Client: How does a binder cover a surface where greasy side chains sit among charged ones? The target is a YafQ family toxin from a type II toxin-antitoxin system in Lactobacillaceae, and the binder is an 88-residue minibinder.

The target sequence: MRYQVKISKGFWESAKKLKQKYTNEEFSDIIEEIRESIILLANDGRLPEEYQDHILRRSPYLNHHEYHLYDDDVLVIYVRNENHLYLRFVEVTDHATLNKNSN

The starting binder: NAAAEDERDAAFARRLIEAVRRAAEEDPALRAHFERILRLLQERGISRPGPYFFGNGFLFIDRDGNIAYFENDEDSDDSTLVAVIRAQ

Co-folded model of the target and the binder:
């Protein structure tokens, strides 16, 4: 892999909250898409255009990356460290939660 | 039926174990990690997809039987990806 992958404790805490919104089967599909996207990003250093990966420009996620999964319902937030070549996955969320937290 | 579901789960568990054993043969540098994963699969009776958490890390297993193995960092609350094992 081109990048080392780190997953924060907060990522899993946010996933627990997201689970409440979906059936067990839907959540399993979301988890598989998350896994696939993490591996793809770590191998290639980038995602295909359909993920809409972009840099966030406001607090609290200033200079974090955000990309979309599961028909744009699910958002993944991560940071890049190009000097140490790692990706750190911070949170999985949705548009309603992100808008609420983006003051 | 319940018997068919049990056999599907047993077959899935066997595929996971076979995939880990193959990975250990193909990459001797990571053999210790793969042997640890093998013990976890067997001790926990893992037979379905999902995340599985244990004291020092977790496994991400998809419905095809691909495995991503993470270990907890010593110096932070993060976990680091250590190995990826393909189902085939």
């Amino acid at each position: 892999m081109r990048y080392q992958v780190k997953i924060s404790k907060g990522f899993w805490e946010s996933a627990k909250k997201l689970k409440q919104k979906y059936t067990n089967e839907e959540f399993s599909d979301i988890i598989e898409e998350i896994r696939e996207s993490i591996i793809l990003l770590a191998n290639d250093g980038r995602l295909p255009e359909e993920y809409q990966d972009h840099i966030l420009r406001r607090s609290p996620y200033l200079n974090h990356h955000e990309y979309h999964l599961y028909d744009d319902d699910v958002l993944v937030i991560y940071v890049r460290n190009e000097n140490h070549l790692y990706l750190r996955f911070v949170e999985v969320t949705d548009h309603a939660t992100l808008n609420k937290n983006s003051n | 039926n319940a018997a068919a579901e049990d056999e599907r789960d047993a077959a899935f568990a066997r595929r996971l174990i076979e995939a880990v054993r193959r990975a250990a043969e193909e990459d001797p540098a990571l053999r210790a990690h793969f042997e640890r994963i093998l013990r976890l699969l067997q001790e926990r009776g893992i037979s379905r997809p999902g995340p599985y958490f244990f004291g020092n890390g977790f496994l991400f297993i998809d419905r095809d039987g691909n495995i991503a193995y993470f270990e907890n960092d010593e110096d932070s609350d993060d976990s680091t990806l250590v190995a990826v094992i393909r189902a085939q």

Consultant: It has to bury the nonpolar groups without stranding the charges. The target's helices present W12, F27 and I31 alongside D29, E32 and R35, and a target strand carrying V5, K6 and I7 offers backbone hydrogen bonds. All structures and binding effects here are model predictions, not experimental findings.

Client: Take F58→V/A68→S in the binder. F58, on the second strand, rests against target I7 and W12, while A68, on the third, only grazes target R35.

Consultant: The pair is predicted to strengthen binding and becomes the best design so far. V58 keeps the W12 contact but gives up I7, and S68 hydrogen-bonds to R35. Binder F60 also reaches target I34. The hydroxyl plausibly suits arginine better than a methyl does, though neither mutation can be credited alone.

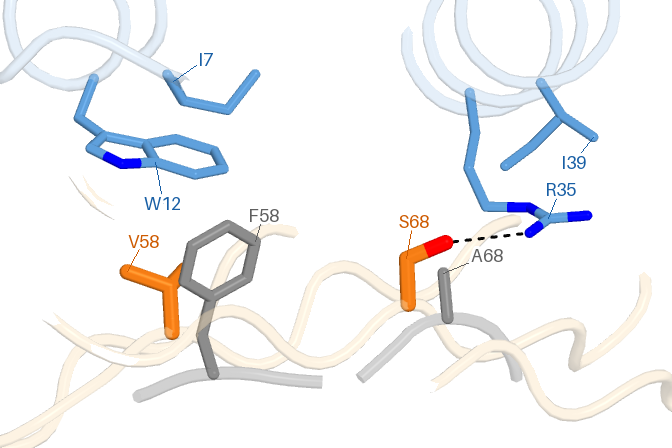
F58→V/A68→S near target I7, W12 and R35, with old side chains gray, new ones orange and target residues blue. Each close-up shows one of several predicted models, with close polar atoms joined by dashes; the text goes by what most predictions agree on, which may be fewer bonds.

Client: On that design, what about P51→R/D78→N? P51, on the first strand, lies against target W12 and F27. Loop residue D78 touches target I7 and forms a salt bridge with target R88.

Consultant: This is expected to be a much weaker binder. R51 hardly reaches W12, N78 loses the salt bridge, and binder F53 comes away from target W12 and K16. Putting a charge beside aromatic rings and removing one beside arginine could both be costly.

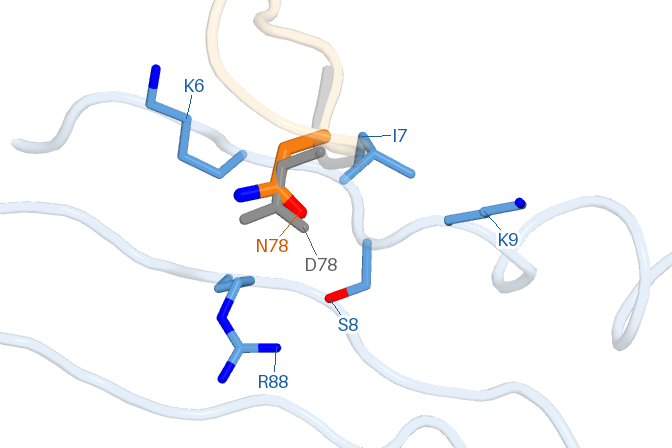
D78→N with target I7, S8, K9 and R88.

Client: And P51→G/F60→E? Besides the proline, that replaces a second-strand ring that sits against target W12, I31, I34 and R35.

Consultant: The prediction is strongly deleterious. No reliable bound arrangement emerges, so there are no new contacts to read. Glycine offers no side chain, and a carboxylate is costly to bury, so the nonpolar center probably loses its support.

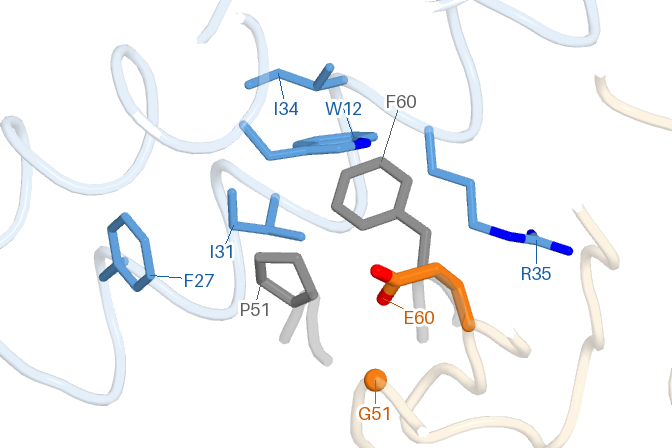
P51→G/F60→E with target W12, F27, I31, I34 and R35.

Client: N66→I changes a third-strand residue that leans on target R35. How does it fare?

Consultant: It is predicted to weaken binding. Isoleucine still touches R35, but the hydrogen bond from binder S68 to that arginine disappears, and binder R63 no longer nestles against target E32. A branched hydrocarbon may disturb this polar network.

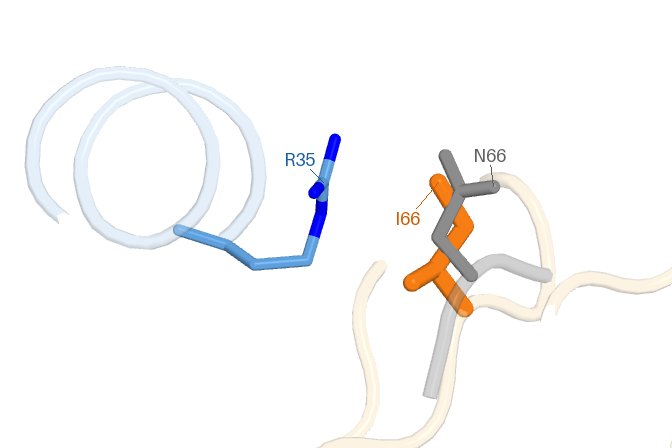
N66→I beside target R35.

Client: Consider D64→G/L81→I. Loop residue D64 sits near a like charge, target E32. L81, on the fourth strand, touches target M1 and V5 and pairs with the V5 backbone.

Consultant: Together they are predicted to weaken binding greatly. I81 keeps the leucine's contacts, G64 has no lasting partner, and binder R63 lies less closely against E32. The contacts hardly explain so large a loss; a looser loop or a different fit of the branched side chain might.

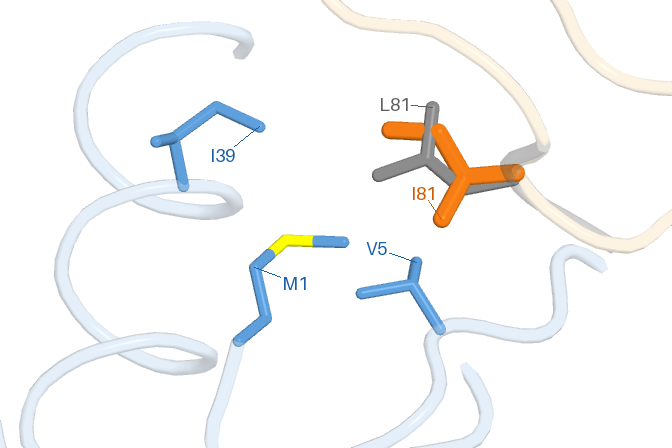
L81→I with target M1, V5 and I39.

Client: What does V58→S/L81→H do? The valine touches target W12, and the leucine again has target M1 and V5.

Consultant: The expected result is a far weaker binder. H81 retains those partners and adds target I39, but S58 only brushes W12, and binder F60 loses target I34. Both mutations put polar groups against nonpolar surface, a likely cost despite the added contact.

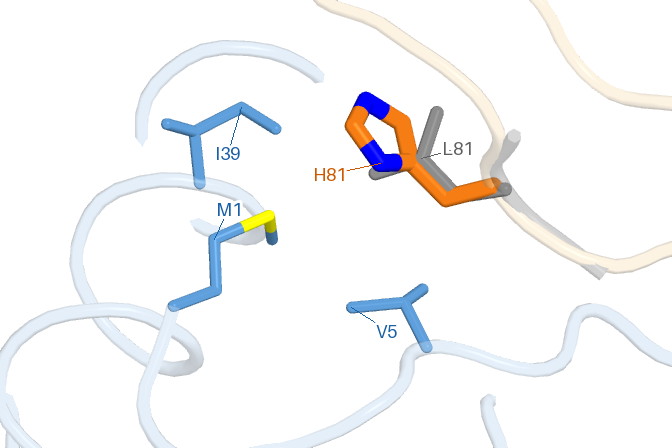
L81→H with target M1, V5 and I39.

Client: P49→K alters a loop proline that rests on target S28. What follows?

Consultant: That mutation is predicted to be deleterious. Lysine makes little contact with S28, binder D62 and N66 ease away from target R35, and binder S79 loses a hydrogen bond to the target I7 backbone. Such scattered losses suggest a shift in how the binder sits.

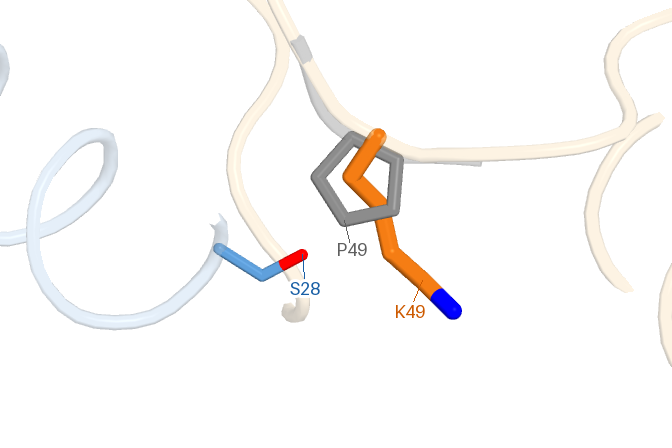
P49→K beside target S28.

Client: And P49→L, at the same proline against target S28?

Consultant: Leucine is predicted to weaken binding severely. It preserves the S28 contact, and binder I67 gains a backbone hydrogen bond to target R35, although binder N66 loses its hold there. With both replacements faring poorly, I infer that proline's restraint on the loop matters more than touching S28.

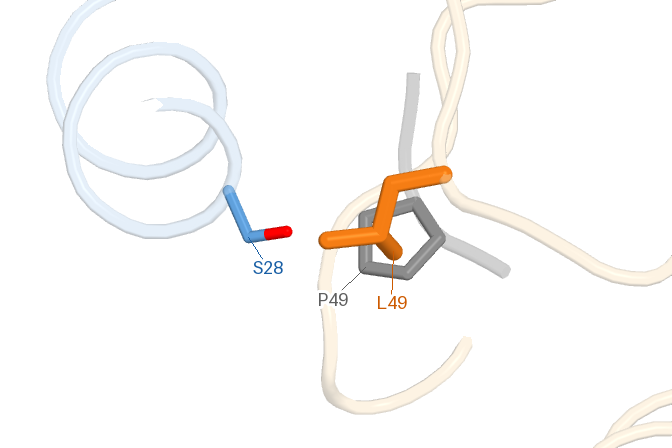
P49→L beside target S28.

Client: S79→Y/T80→A falls on the fourth strand. S79 hydrogen-bonds to target W12 and the I7 backbone, while T80 touches target Q4 and hydrogen-bonds to target K6.

Consultant: The pair is predicted to be highly deleterious. Y79 keeps the backbone pairing with I7 and lies against I7 and W12, but the other hydrogen bonds from both positions vanish, and A80 merely skims target V5. Added bulk apparently cannot replace well-placed hydroxyls.

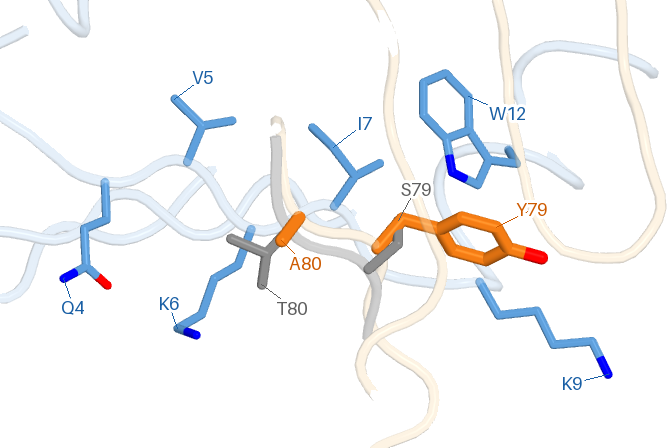
S79→Y/T80→A with target Q4, K6, I7 and W12.

Client: How about F53→E/S68→Y? F53, on the first strand, contacts target W12 and K16, and S68 hydrogen-bonds to target R35.

Consultant: The combination is predicted to be neutral, so it is not carried forward. E53 trades its packing for a salt bridge with K16. Y68 still hydrogen-bonds to R35 and also lies against it and target I39. Gains and losses may cancel, so neither mutation is necessarily neutral alone.

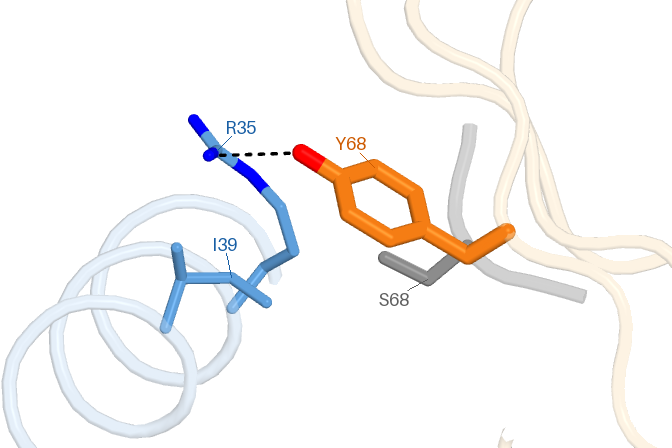
S68→Y with target R35 and I39.

Client: P51→L replaces the proline lying against target W12 and F27. What is the outcome?

Consultant: Leucine is predicted to be beneficial, and this becomes the best design so far. It contacts target F27 and I31, probably filling that nonpolar space better than the compact proline. The gain comes even though binder P49 loses target S28, which supports that contact being dispensable.

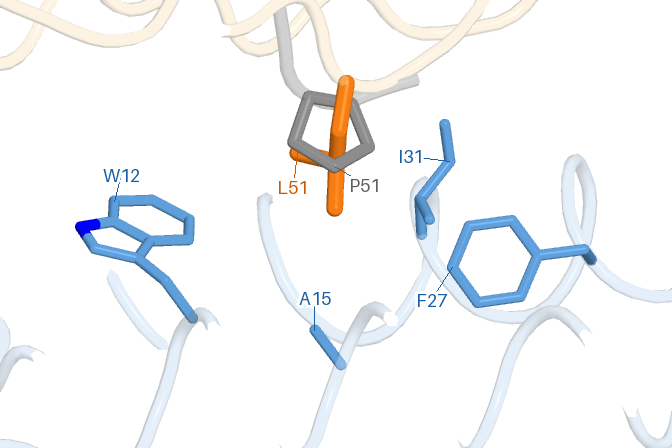
P51→L with target W12, F27 and I31.

Client: From there, take R63→A/S68→D. Loop residue R63 forms salt bridges with target D29 and E32, and S68 has its hydrogen bond to target R35.

Consultant: This design is expected to be a weaker binder. D68 gains a salt bridge with R35, but A63 scarcely meets target S28 and E32. Leaving the acidic patch without its arginine probably costs more than the new pairing returns.

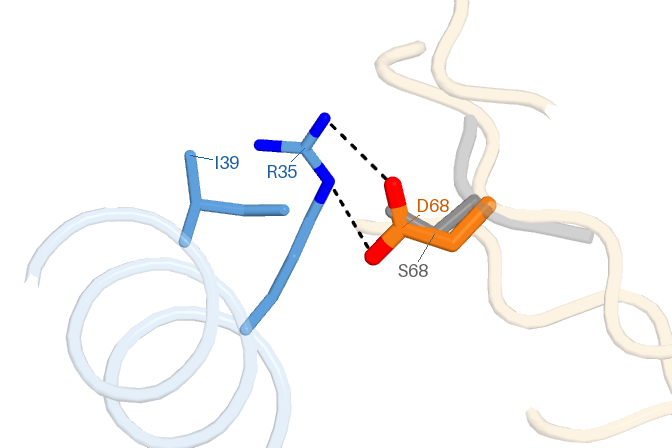
S68→D with target R35 and I39.

Client: What about F53→V, at the ring touching target W12 and K16?

Consultant: It is predicted to weaken binding. Valine keeps no consistent contact with the target, and binder L51 loses target F27. Reach seems to matter here: phenylalanine and glutamate both engage K16, whereas valine falls short.

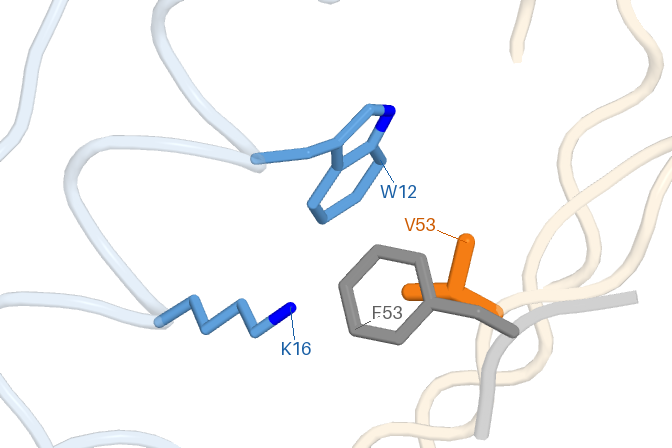
F53→V with target W12 and K16.

Client: S79→T changes the serine that hydrogen-bonds to target W12 and the I7 backbone. Does it matter?

Consultant: The predicted effect is neutral, and serine stays. Threonine preserves those hydrogen bonds, though binder D78 loses its contact with I7. A small hydroxyl side chain seems to be what serves here, with room for an extra methyl.

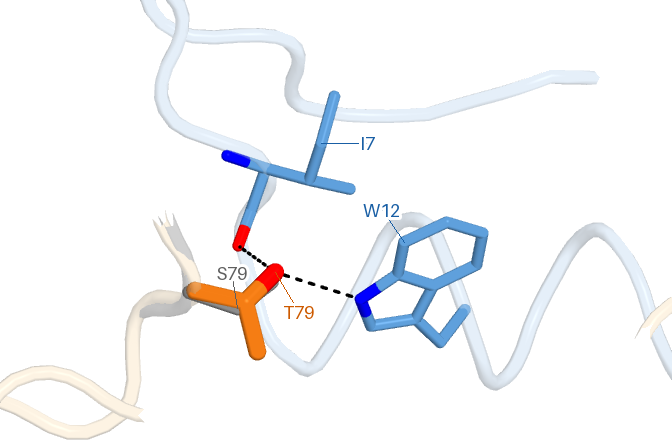
S79→T with target I7 and W12.

Client: Consider L51→S/V58→K. The leucine touches target F27 and I31, and the valine touches target W12.

Consultant: A far weaker binder is expected. S51 drops out of the interface, while K58 still lies against W12. Binder F53 loses target K16, and binder F60 loses target I34 and R35. Less hydrocarbon and an added charge probably loosen the nonpolar center, though the blame cannot be divided.

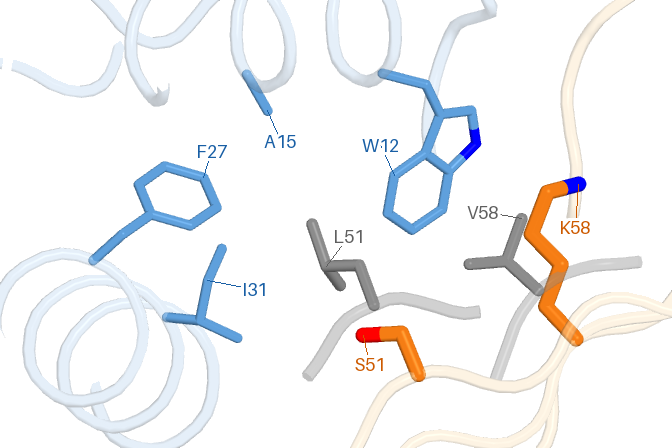
L51→S/V58→K with target W12, F27 and I31.

Client: And Y52→H/F60→W? Y52, on the first strand, has no regular partner on the target, while F60 contacts target W12, I31, I34 and R35.

Consultant: These are predicted to strengthen binding, and both enter the best design so far. W60 keeps the phenylalanine's partners and extends to target F11 and I38, although binder L51 loses target F27. H52 stays out of contact. The larger ring filling the pocket is the likelier cause, but no design separates the two.

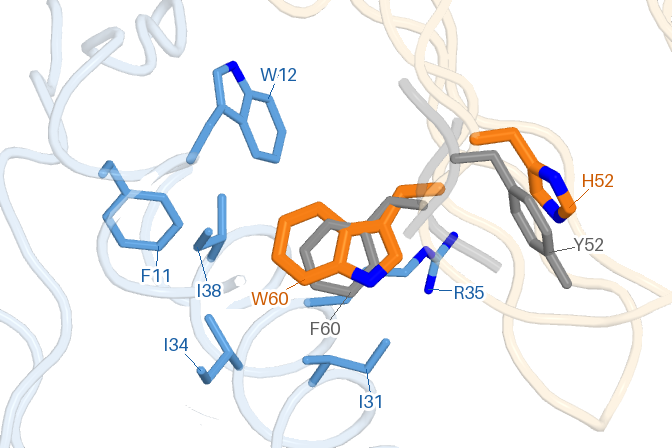
Y52→H/F60→W with target F11, W12, I31, I34, R35 and I38.

Client: W60→D replaces that ring, now spanning target F11, W12, I31, I34, R35 and I38. What happens?

Consultant: Aspartate is predicted to be strongly deleterious. It only skims I31 and R35, and binder S68 loses its hydrogen bond to R35. Despite the nearby arginine, this pocket appears to need nonpolar bulk, consistent with the earlier design carrying glutamate here.

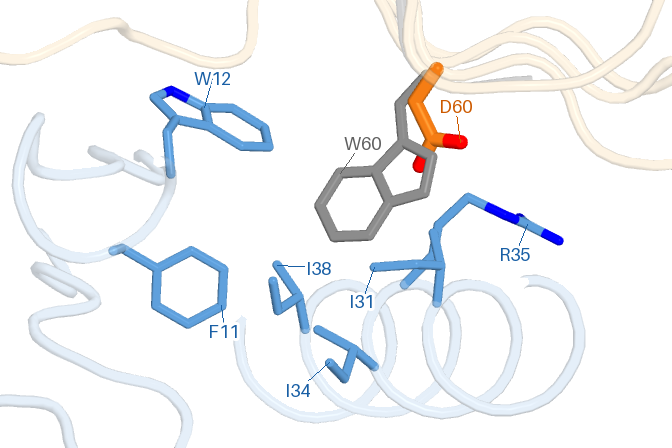
W60→D with target F11, W12, I31, I34, R35 and I38.

Client: What of E7→A/E35→L? These glutamates are on the binder's first and second helices, and neither has a persistent target contact.

Consultant: The pair is predicted to leave binding essentially unchanged and is not kept. Neither new side chain engages the target, which probably explains the lack of effect.

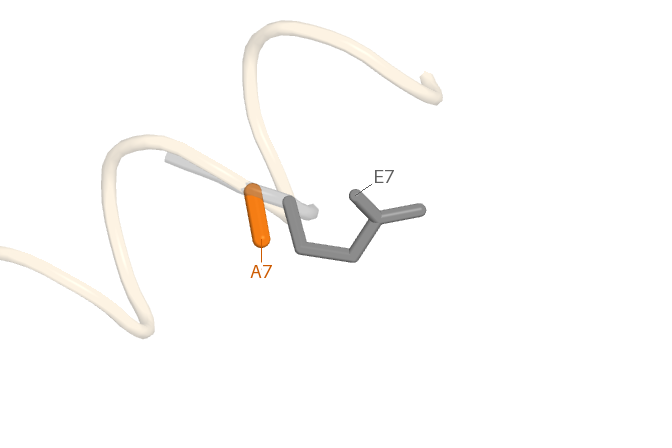
E7→A in the binder, with no target residue near enough to show.

Client: Which design comes out best overall?

Consultant: The one carrying P51→L/Y52→H/F58→V/F60→W/A68→S. It is expected to be a much stronger binder than the start, and its interface is modelled with confidence. In that final model, binder L51 rests against target W12 and I31.

Its sequence: NAAAEDERDAAFARRLIEAVRRAAEEDPALRAHFERILRLLQERGISRPGLHFFGNGVLWIDRDGNISYFENDEDSDDSTLVAVIRAQ

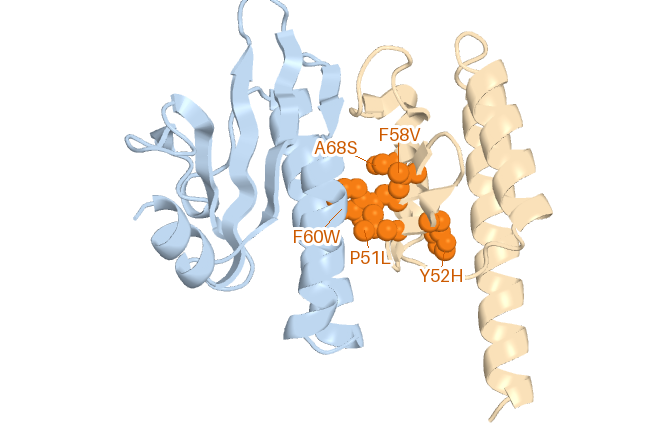
The final complex, with the target pale blue, the binder pale orange and the side chains that differ from the start as orange spheres.

Client: So what does this target want from a binder?

Consultant: The predictions favor a nonpolar center around target W12 and I31, with a large aromatic ring at binder position 60, leucine at 51, valine at 58 and a side chain at 53 long enough to reach target K16.

Around it, they favor matched polar partners: binder R63 for target D29 and E32, binder D62 and a hydrogen-bonding side chain at 68 for target R35, and binder D78 for target R88. Along the target's strand, they favor backbone pairing through binder positions 79 and 81, with serine or threonine at 79 and with T80 and L81 retained. Several of these preferences rest on paired mutations or on contacts alone, so they are less certain.

The predictions argue against acids at binder position 60, polar or very small residues at 51, shortening 53 to valine, and replacing P49 or N66 merely because their contacts look modest.